# Side-chain swaps in a nanobody against a DUF4258 protein

## The starting design

The starting design is a 124-residue nanobody (VHH) modelled against a DUF4258 domain-containing protein from Candidatus Methanofastidiosa, whose sequence here may represent just one domain.

Target sequence: MMKEALSYKGNRIRLTEERWVHITSSHPEMVFLVDEVLNTIEHPDKVVNGDFGESISIKKIKGQEGKYMIVPYKDEVDGFIITAYITKKLREREILWEARK

Starting nanobody: QVQLQESGGGLVQTGGSLRLSCKASGRLSGLIVMAWSRQAPGKQREFVASIYRIDGRTYYSGSVKGRFTVSRDNAKETVYLQMNDLKPEDSAVYYCAALTLVPSGKRRSFVLYWGRGTQVTVSS

Backbone model:
């Protein structure tokens, strides 16, 4: 079990208790998925640019066709996860990093 | 190490009510939230309801909101799920879960614990 993940830039990205309460209040189904959120930062399928300068890690959800884990975060020294949720729809965005095929 | 024991499942008619209990025991000092999930045969497990230790805030999936109520008795370390207006679609094994923040060396780690589940069957 880890409380931090390394981003593609090598920054330590923290998931705090306060942010987890925020995430699960907005998306209650996420309560069981803390490890999956951290894994999406550490091993994303791709990272894209957000509307406000944040990074967004995206990963397909194993066993759930057409669903993606979405994790916006600040990729900086002492970085942190902003939120997390699951979606079936991806918005077209600038790719910052992508896993090799 | 946290142990969770569910009880209160059974067979009920459509429109009926059941109350599930989940007793938590073991090392509970880092407990953040307790939650209920359910899994019907051939379906993926889904979130049902949750309750936070610190402020008692509750959350519900859309499919149960207005019909189910989660509550907690801190003195007994027990969480309840009151299920009203039950429908055949509510039939499932219901699992209790607890998310804890525990020491791991110099850090704290999230650990998720699960109960063994209790069967709820809603007949037409």
């Amino acid at each position: 079990m880890m409380k931090e993940a390394l981003s593609y830039k090598g920054n330590r990205i923290r998931l705090t208790e306060e942010r987890w309460v925020h995430i699960t209040s907005s998306h209650p189904e996420m309560v069981f998925l803390v490890d999956e959120v951290l894994n999406t930062i550490e091993h994303p399928d791709k990272v894209v640019n957000g509307d406000f300068g944040e990074s967004i890690s995206i990963k397909k959800i194993k066993g759930q066709e057409g669903k993606y884990m979405i994790v916006p975060y600040k990729d900086e020294v002492d970085g942190f996860i902003i939120t997390a949720y699951i979606t079936k729809k991806l918005r077209e965005r600038e790719i910052l990093w992508e896993a090799r095929k | 190490q946290v142990q969770l024991q569910e009880s209160g499942g059974g067979l009920v008619q459509t429109g009926g009510s059941l109350r599930l209990s989940c007793k938590a025991s073991g090392r509970l000092s880092g407990l953040i939230v307790m939650a209920w999930s359910r899994q019907a045969p051939g379906k993926q497990r889904e979130f049902v309801a949750s309750i936070y230790r610190i402020d008692g805030r509750t959350y519900y999936s859309g499919s149960v909101k207005g019909r189910f109520t989660v509550s907690r008795d801190n003195a007994k370390e027990t969480v309840y799920l009151q299920m009203n207006d039950l429908k055949p679609e509510d039939s499932a094994v219901y699992y209790c879960a607890a998310l804890t923040l525990v020491p791991s060396g110099k850090r704290r780690s999230f650990v998720l614990y699960w109960g063994r589940g209790t069967q709820v069957t809603v007949s037409s």

Residues are numbered sequentially, without an antibody numbering scheme. Nothing here has been measured: the structures are predictions, and every outcome is inferred from them.

The nanobody uses its framework as well as its binding loops, the CDRs. Its A35, S37, F47, A97, L112 and W114 gather around F32, on a target loop. In CDR2, Y52 and Y59 meet the target's helical residues V21, T24, S25 and P28, while CDR3 extends toward the target's N-terminus. Each design is compared with the parent, the best design up to that point. Swaps always refer to the nanobody.

## Y52F and Y59L

With Y52F and Y59L, predicted affinity falls sharply. In the parent, Y52 lies against target V21 and hydrogen-bonds to T24, while Y59 rests on target S25 and P28. The swaps remove both hydroxyls and one aromatic ring. The variant cannot be placed reliably, so lost bonding and poorer packing are only possible explanations.

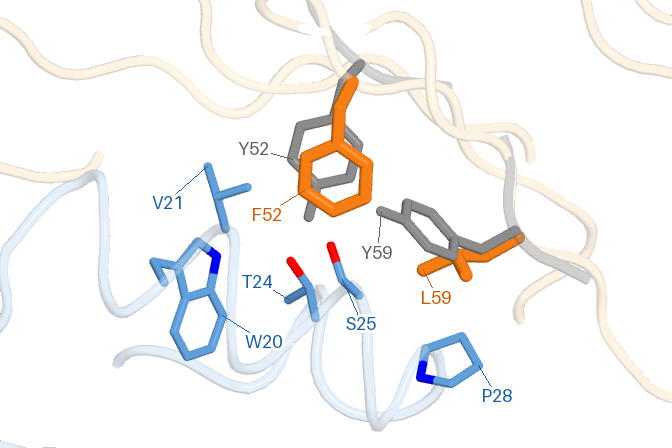
Y52F and Y59L near target V21, T24, S25 and P28, with old side chains gray, new ones orange and target residues blue. Only one of the repeated predictions is pictured each time, with dashes for its possible hydrogen bonds; the discussion ignores those that don't recur across predictions.

## A97G and L112Y

Predicted affinity falls with A97G and L112Y. Both original CDR3 side chains touch target F32. Glycine takes a methyl group away from this cluster and tyrosine adds a bulky, polar-tipped ring. Either might spoil the fit, but the binding geometry is too uncertain to tell.

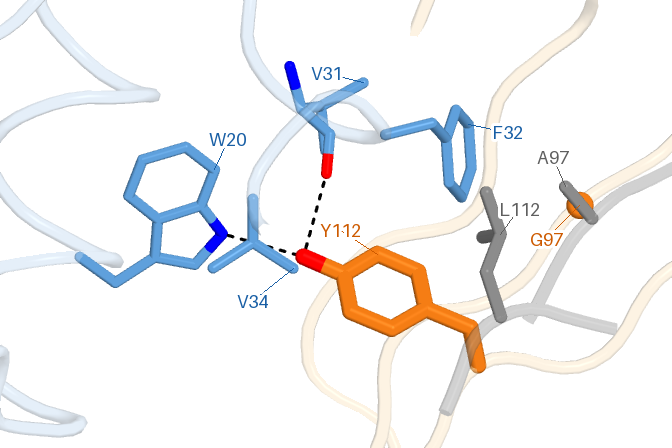
A97G and L112Y beside target W20, V31, F32 and V34.

## I54R, L101V and K106R

Combining I54R, L101V and K106R leaves predicted affinity about level. Positions 54 and 106 make no lasting contact before or after. V101 settles against target E17, which leucine only grazed, and the nanobody's R108 gains a salt bridge to that glutamate. These additions bring no net benefit, and the parent stays.

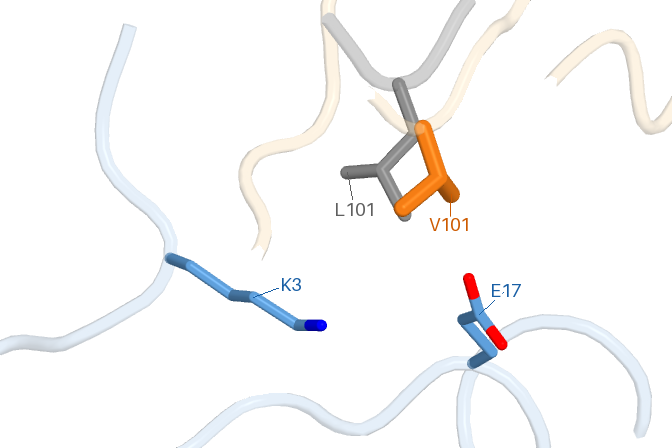
L101V with target K3 and E17.

## I32L and R108F

The pair I32L and R108F brings a steep fall in predicted affinity. In the parent, I32 of CDR1 only brushes target E17, and R108 brushes target K3. Such faint contacts do not explain the loss, and the variant yields no dependable model of the complex.

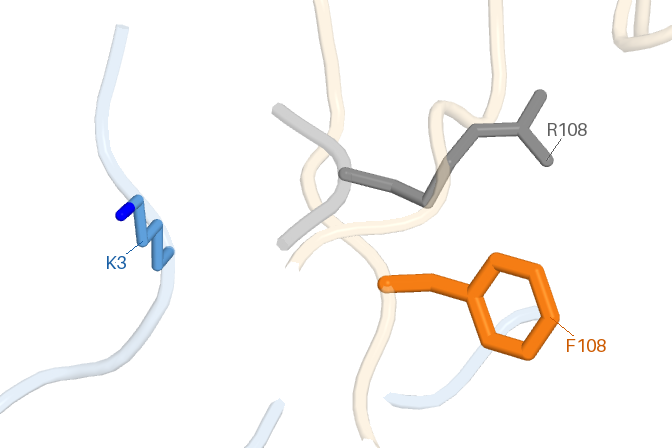
R108F next to target K3.

## I54R, K106R and R107L

Predicted affinity rises with I54R, K106R and R107L. R107 had a salt bridge to target E4 but also sat near the positively charged target R12. Leucine gives up both the attraction and the repulsion and lies along target K3 and E4, whose side chains offer nonpolar stems. The nanobody's F110 also gains target T16 and E17.

R54 and R106 still form no stable contacts, which points toward R107L, though it is not tested alone. This design becomes the parent.

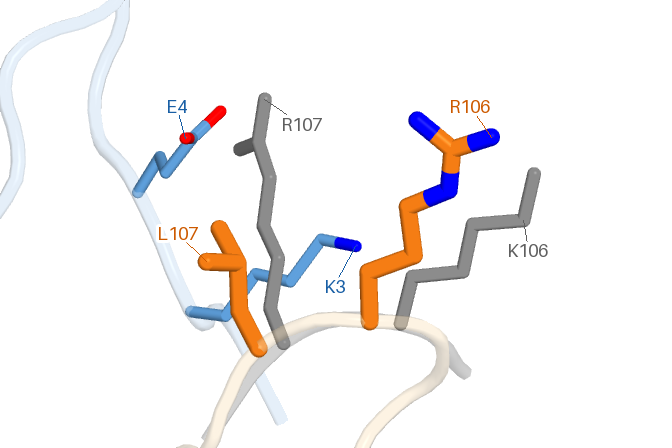
R107L and K106R near target K3 and E4, with the old binder laid onto the new pose.

## M34V, L101V and V102R

When M34V, L101V and V102R are made together, predicted affinity falls. Positions 34 and 102 have no persistent target contact in either form. The shorter V101 only skims target E17, where leucine now packs, and F110 loses target T16 and E17. CDR3 may be seated less well, despite a new contact between framework R45 and target F32.

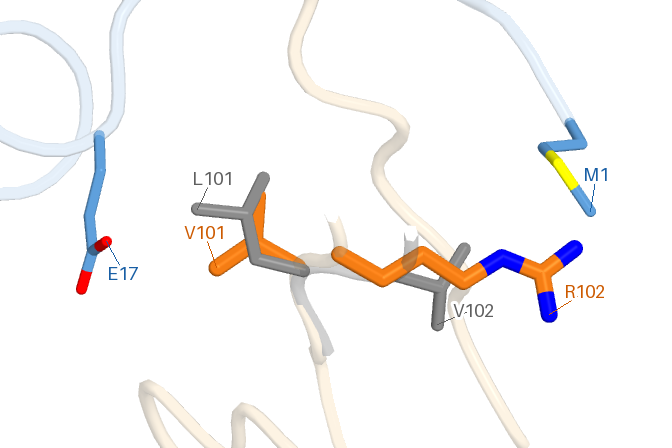
L101V and V102R with target M1 and E17.

## L101V and R108F

L101V with R108F produces a fall in predicted affinity. Valine keeps the contact with target E17. R108 lightly touched target K3 and E17, whereas the phenylalanine ring settles on K3 alone. Losing a positive charge near the glutamate may cost something, but the contacts give no clear explanation.

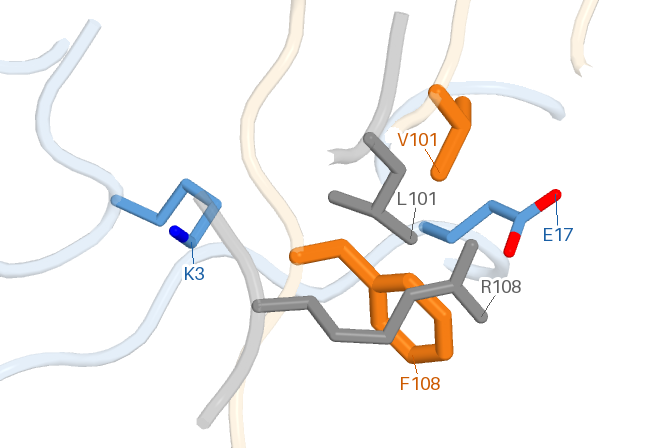
L101V and R108F beside target K3 and E17.

## L101V, R108F and V111T

For L101V, R108F and V111T together, predicted affinity rises. V101 remains on target E17, but F108 now lies over target T16 and E17. R106 forms a salt bridge with target D78 and L107 reaches target R14. Meanwhile, I32 loses target E17, and F110 loses T16 and E17.

Only V111T separates this design from the preceding one, so it makes the difference in this background. Yet threonine, like valine, scarcely meets target M1. Its effect is probably indirect, perhaps a change in how the loop lies. All three swaps pass into the new parent.

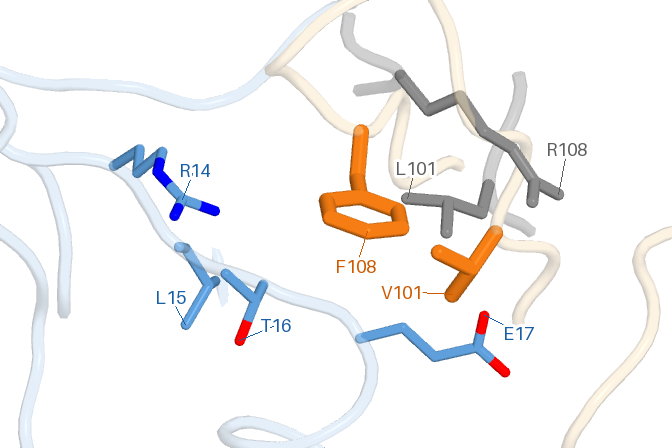
L101V and R108F by target R14, L15, T16 and E17.

## L107F, S109W and F110R

Predicted affinity falls heavily with L107F, S109W and F110R. The parent's L107 rests on target E4 and R14, S109 has no regular partner, and F110 sits among target L15, W20 and V34. Arginine would put a charge into that hydrophobic patch, and the new rings could crowd the loop. With no trustworthy pose, both ideas remain inferences.

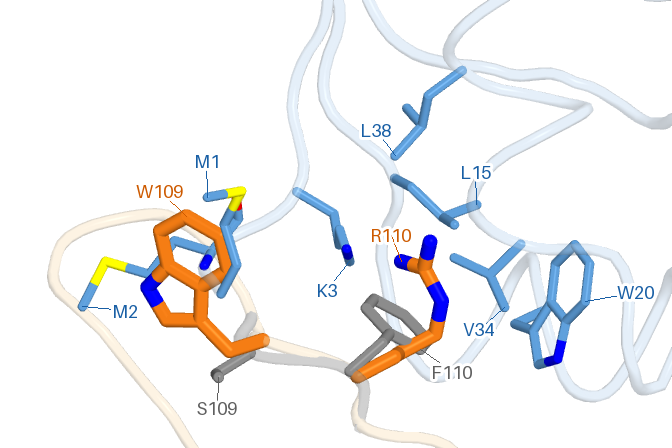
F110R and S109W, laid onto the parent's pose, near target M1, K3, L15, W20 and V34.

## L107I and F110M

L107I and F110M also make predicted affinity fall sharply, and the variant's placement is uncertain. Both swaps preserve hydrophobic character, so shape may matter. Isoleucine branches nearer the backbone than the leucine on target E4 and R14, and flexible methionine lacks the flat ring that met target L15, W20 and V34.

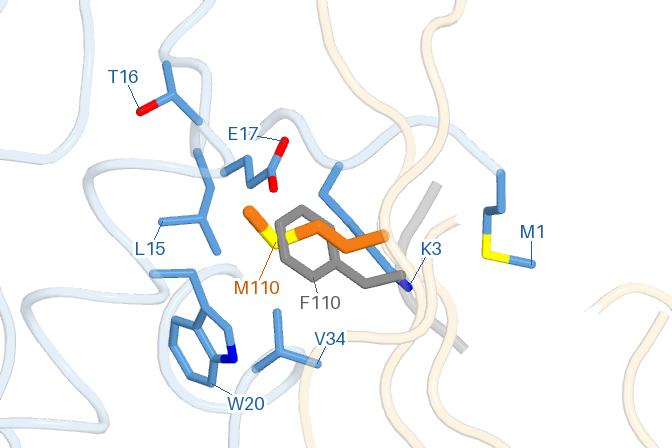
F110M among target L15, T16, E17, W20 and V34.

## Y59F, R106K and T111K

With Y59F, R106K and T111K, predicted affinity falls. F59 still covers target S25 and P28 but cannot make the tyrosine's hydrogen bond to S25. R106 paired with target E4 and D78, albeit near R12 and R14, whereas lysine holds no partner. K111 loses a faint touch on target M1.

L107 also leaves target R14, and F108 leaves T16 and E17. These losses apparently outweigh a new hydrogen bond from R57 to target S25 and a contact between S109 and target M1.

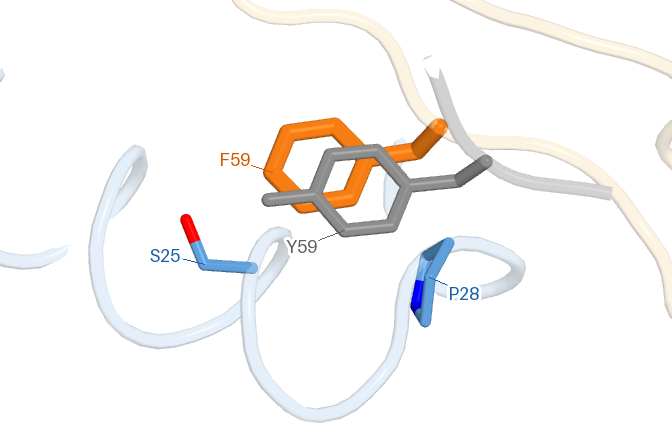
Y59F against target S25 and P28.

## S109T, F110L and L112G

A large fall in predicted affinity follows S109T, F110L and L112G. S109 had no settled contact to lose, but leucine offers target L15, W20 and V34 less surface than phenylalanine, and glycine removes a side chain from target F32. No credible pose emerges, though thinning both hydrophobic contacts is a plausible cause.

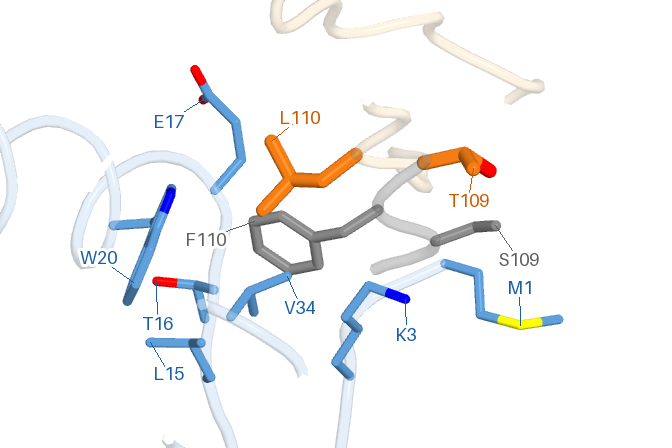
S109T and F110L near target M1, L15, W20 and V34.

## T111K and L112P

Predicted affinity falls steeply for T111K with L112P, and the complex is not modelled with confidence. Lysine adds charge where threonine grazed target M1. Proline replaces the leucine on target F32, and because it restricts the backbone and lacks an amide hydrogen, it could also distort the end of CDR3.

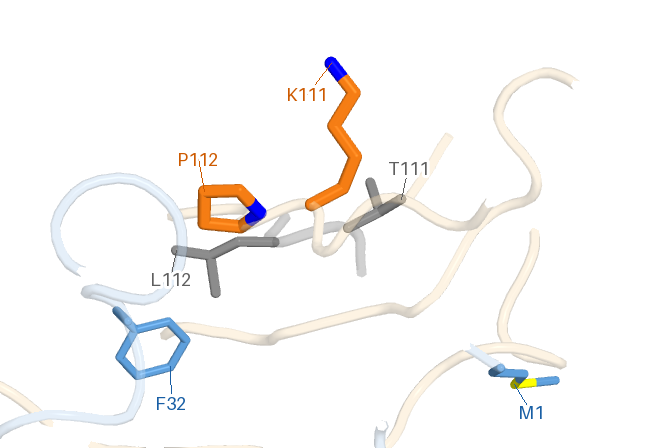
T111K and L112P with target M1 and F32.

## R53A, L107S and F108I

R53A, L107S and F108I send predicted affinity into a sharp fall. Position 53 has no consistent contact either way, and I108 keeps target T16 and E17. Small, polar S107 only brushes target K3, E4 and R14, where leucine packed against the latter two, and V101 loses target E17. Reduced packing along CDR3 is a likely contributor.

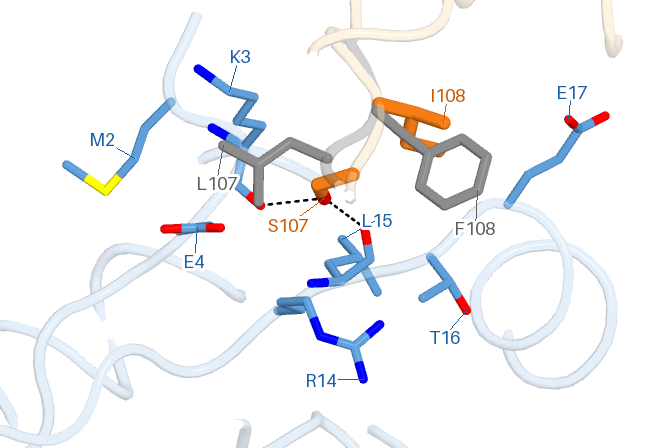
L107S and F108I near target K3, E4, R14, T16 and E17.

## A35S and Y59S

Under A35S and Y59S, predicted affinity falls a long way. S35 introduces a hydroxyl where alanine touched the hydrophobic target F32. S59 keeps a hydroxyl but is probably too short to reproduce the tyrosine's bond to target S25 or its packing on P28. The pose is too doubtful to check either idea.

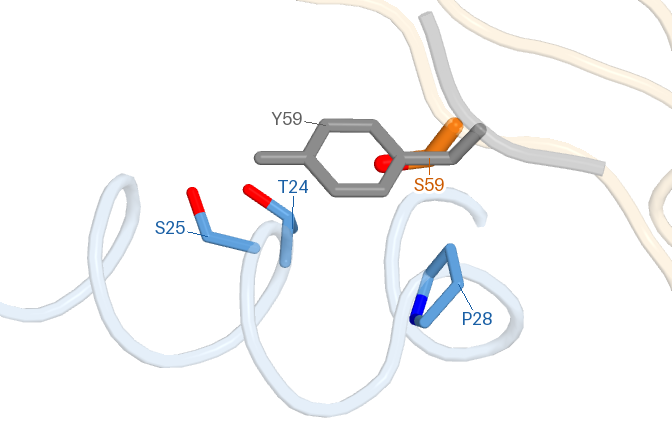
Y59S beside target T24, S25 and P28.

## I32L and S109D

Predicted affinity rises sharply with I32L and S109D. I32 only skimmed target E17, whereas leucine finds a hydrophobic partner in target V21. D109 lightly touches target M1 and K3, where serine had no stable contact. Its negative charge may suit the nearby lysine, although no salt bridge appears. R106 gains a backbone hydrogen bond to target R14, and F110 regains target T16.

I32L earlier accompanied a large loss, with R108F in another parent, so context seems important. Neither swap can be credited alone, and both enter the new parent.

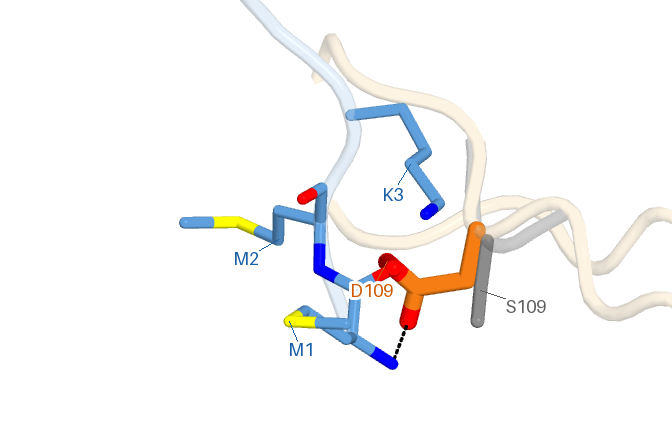
S109D near target M1, M2 and K3.

## L99F and F110V

L99F and F110V result in a steep fall in predicted affinity. L99 only grazed target W20 and V31, and a ring may not fit there. Valine is much smaller than F110, which spanned target L15, T16, E17, W20 and V34. Lost coverage is plausible, but the variant has no reliable placement.

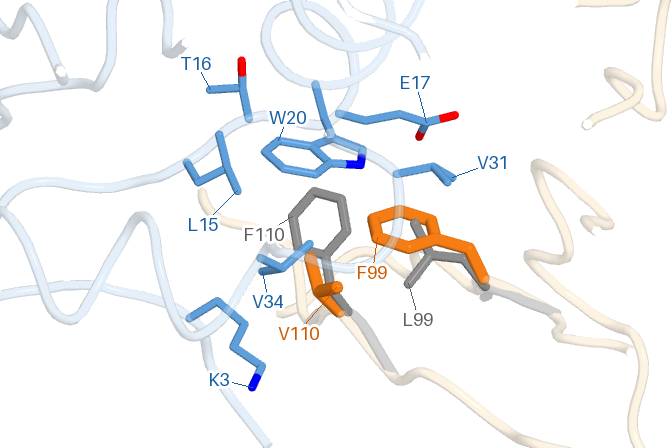
L99F and F110V, laid onto the parent's pose, near target L15, W20, V31 and V34.

## F108Y, D109K and L112F

With F108Y, D109K and L112F, predicted affinity falls sharply. Y108 retains target T16 and E17 and adds a main-chain hydrogen bond to K3. K109 packs against target M1 and M2, F112 extends from target F32 to V31 and V34, and F110 bonds to the backbone of target M1.

However, R106 loses its hydrogen bond to target R14, and F110 loses target T16. The charge reversal near target K3 or a displaced loop may be responsible. Added contacts evidently do not guarantee a better prediction.

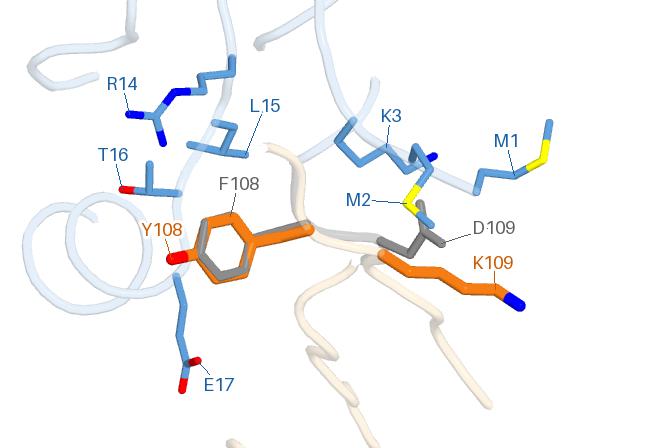
F108Y and D109K by target M1, M2, K3, T16 and E17.

## The resulting design

The best design overall carries I32L, I54R, L101V, K106R, R107L, R108F, S109D and V111T. Its predicted affinity is far above that of the start, and its interface is modelled with confidence.

Final nanobody: QVQLQESGGGLVQTGGSLRLSCKASGRLSGLLVMAWSRQAPGKQREFVASIYRRDGRTYYSGSVKGRFTVSRDNAKETVYLQMNDLKPEDSAVYYCAALTVVPSGRLFDFTLYWGRGTQVTVSS

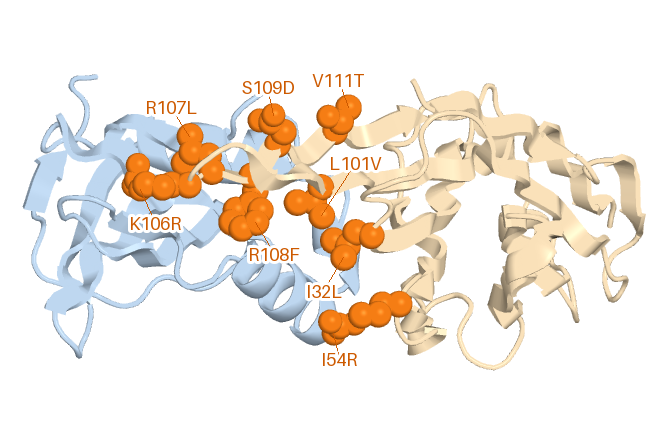
The whole final complex, with the target pale blue, the nanobody pale orange and side chains that differ from the start as orange spheres.

## What this target wants from a binder

The predictions favor keeping two hydrophobic contacts intact. Target F32 is surrounded by the nanobody's A35, S37, F47, A97, L112 and W114, with a small residue at 97 and leucine at 112. Target L15, W20 and V34 take the aromatic ring of F110. Along the target's helical surface, the favored arrangement has L32 on target V21, with Y52 and Y59 hydrogen-bonding to target T24 and S25.

In CDR3, the predictions favor nonpolar side chains lying along the target's polar ones: L107 on target E4 and R14, V101 on target E17, and F108 on target T16 and E17, with T111 apparently supporting them indirectly. Arginine at 106 supplies a salt bridge to target D78, and aspartate suits position 109, near target K3.

Designs fare worse in prediction when they replace F110, L112 or either of these tyrosines, change L107, or put lysine at 109 or 111. Because swaps were made in groups, these are patterns rather than verdicts on single residues. Overall, the predictions favor preserving the hydrophobic contacts while adjusting the shape and charge of the residues around them.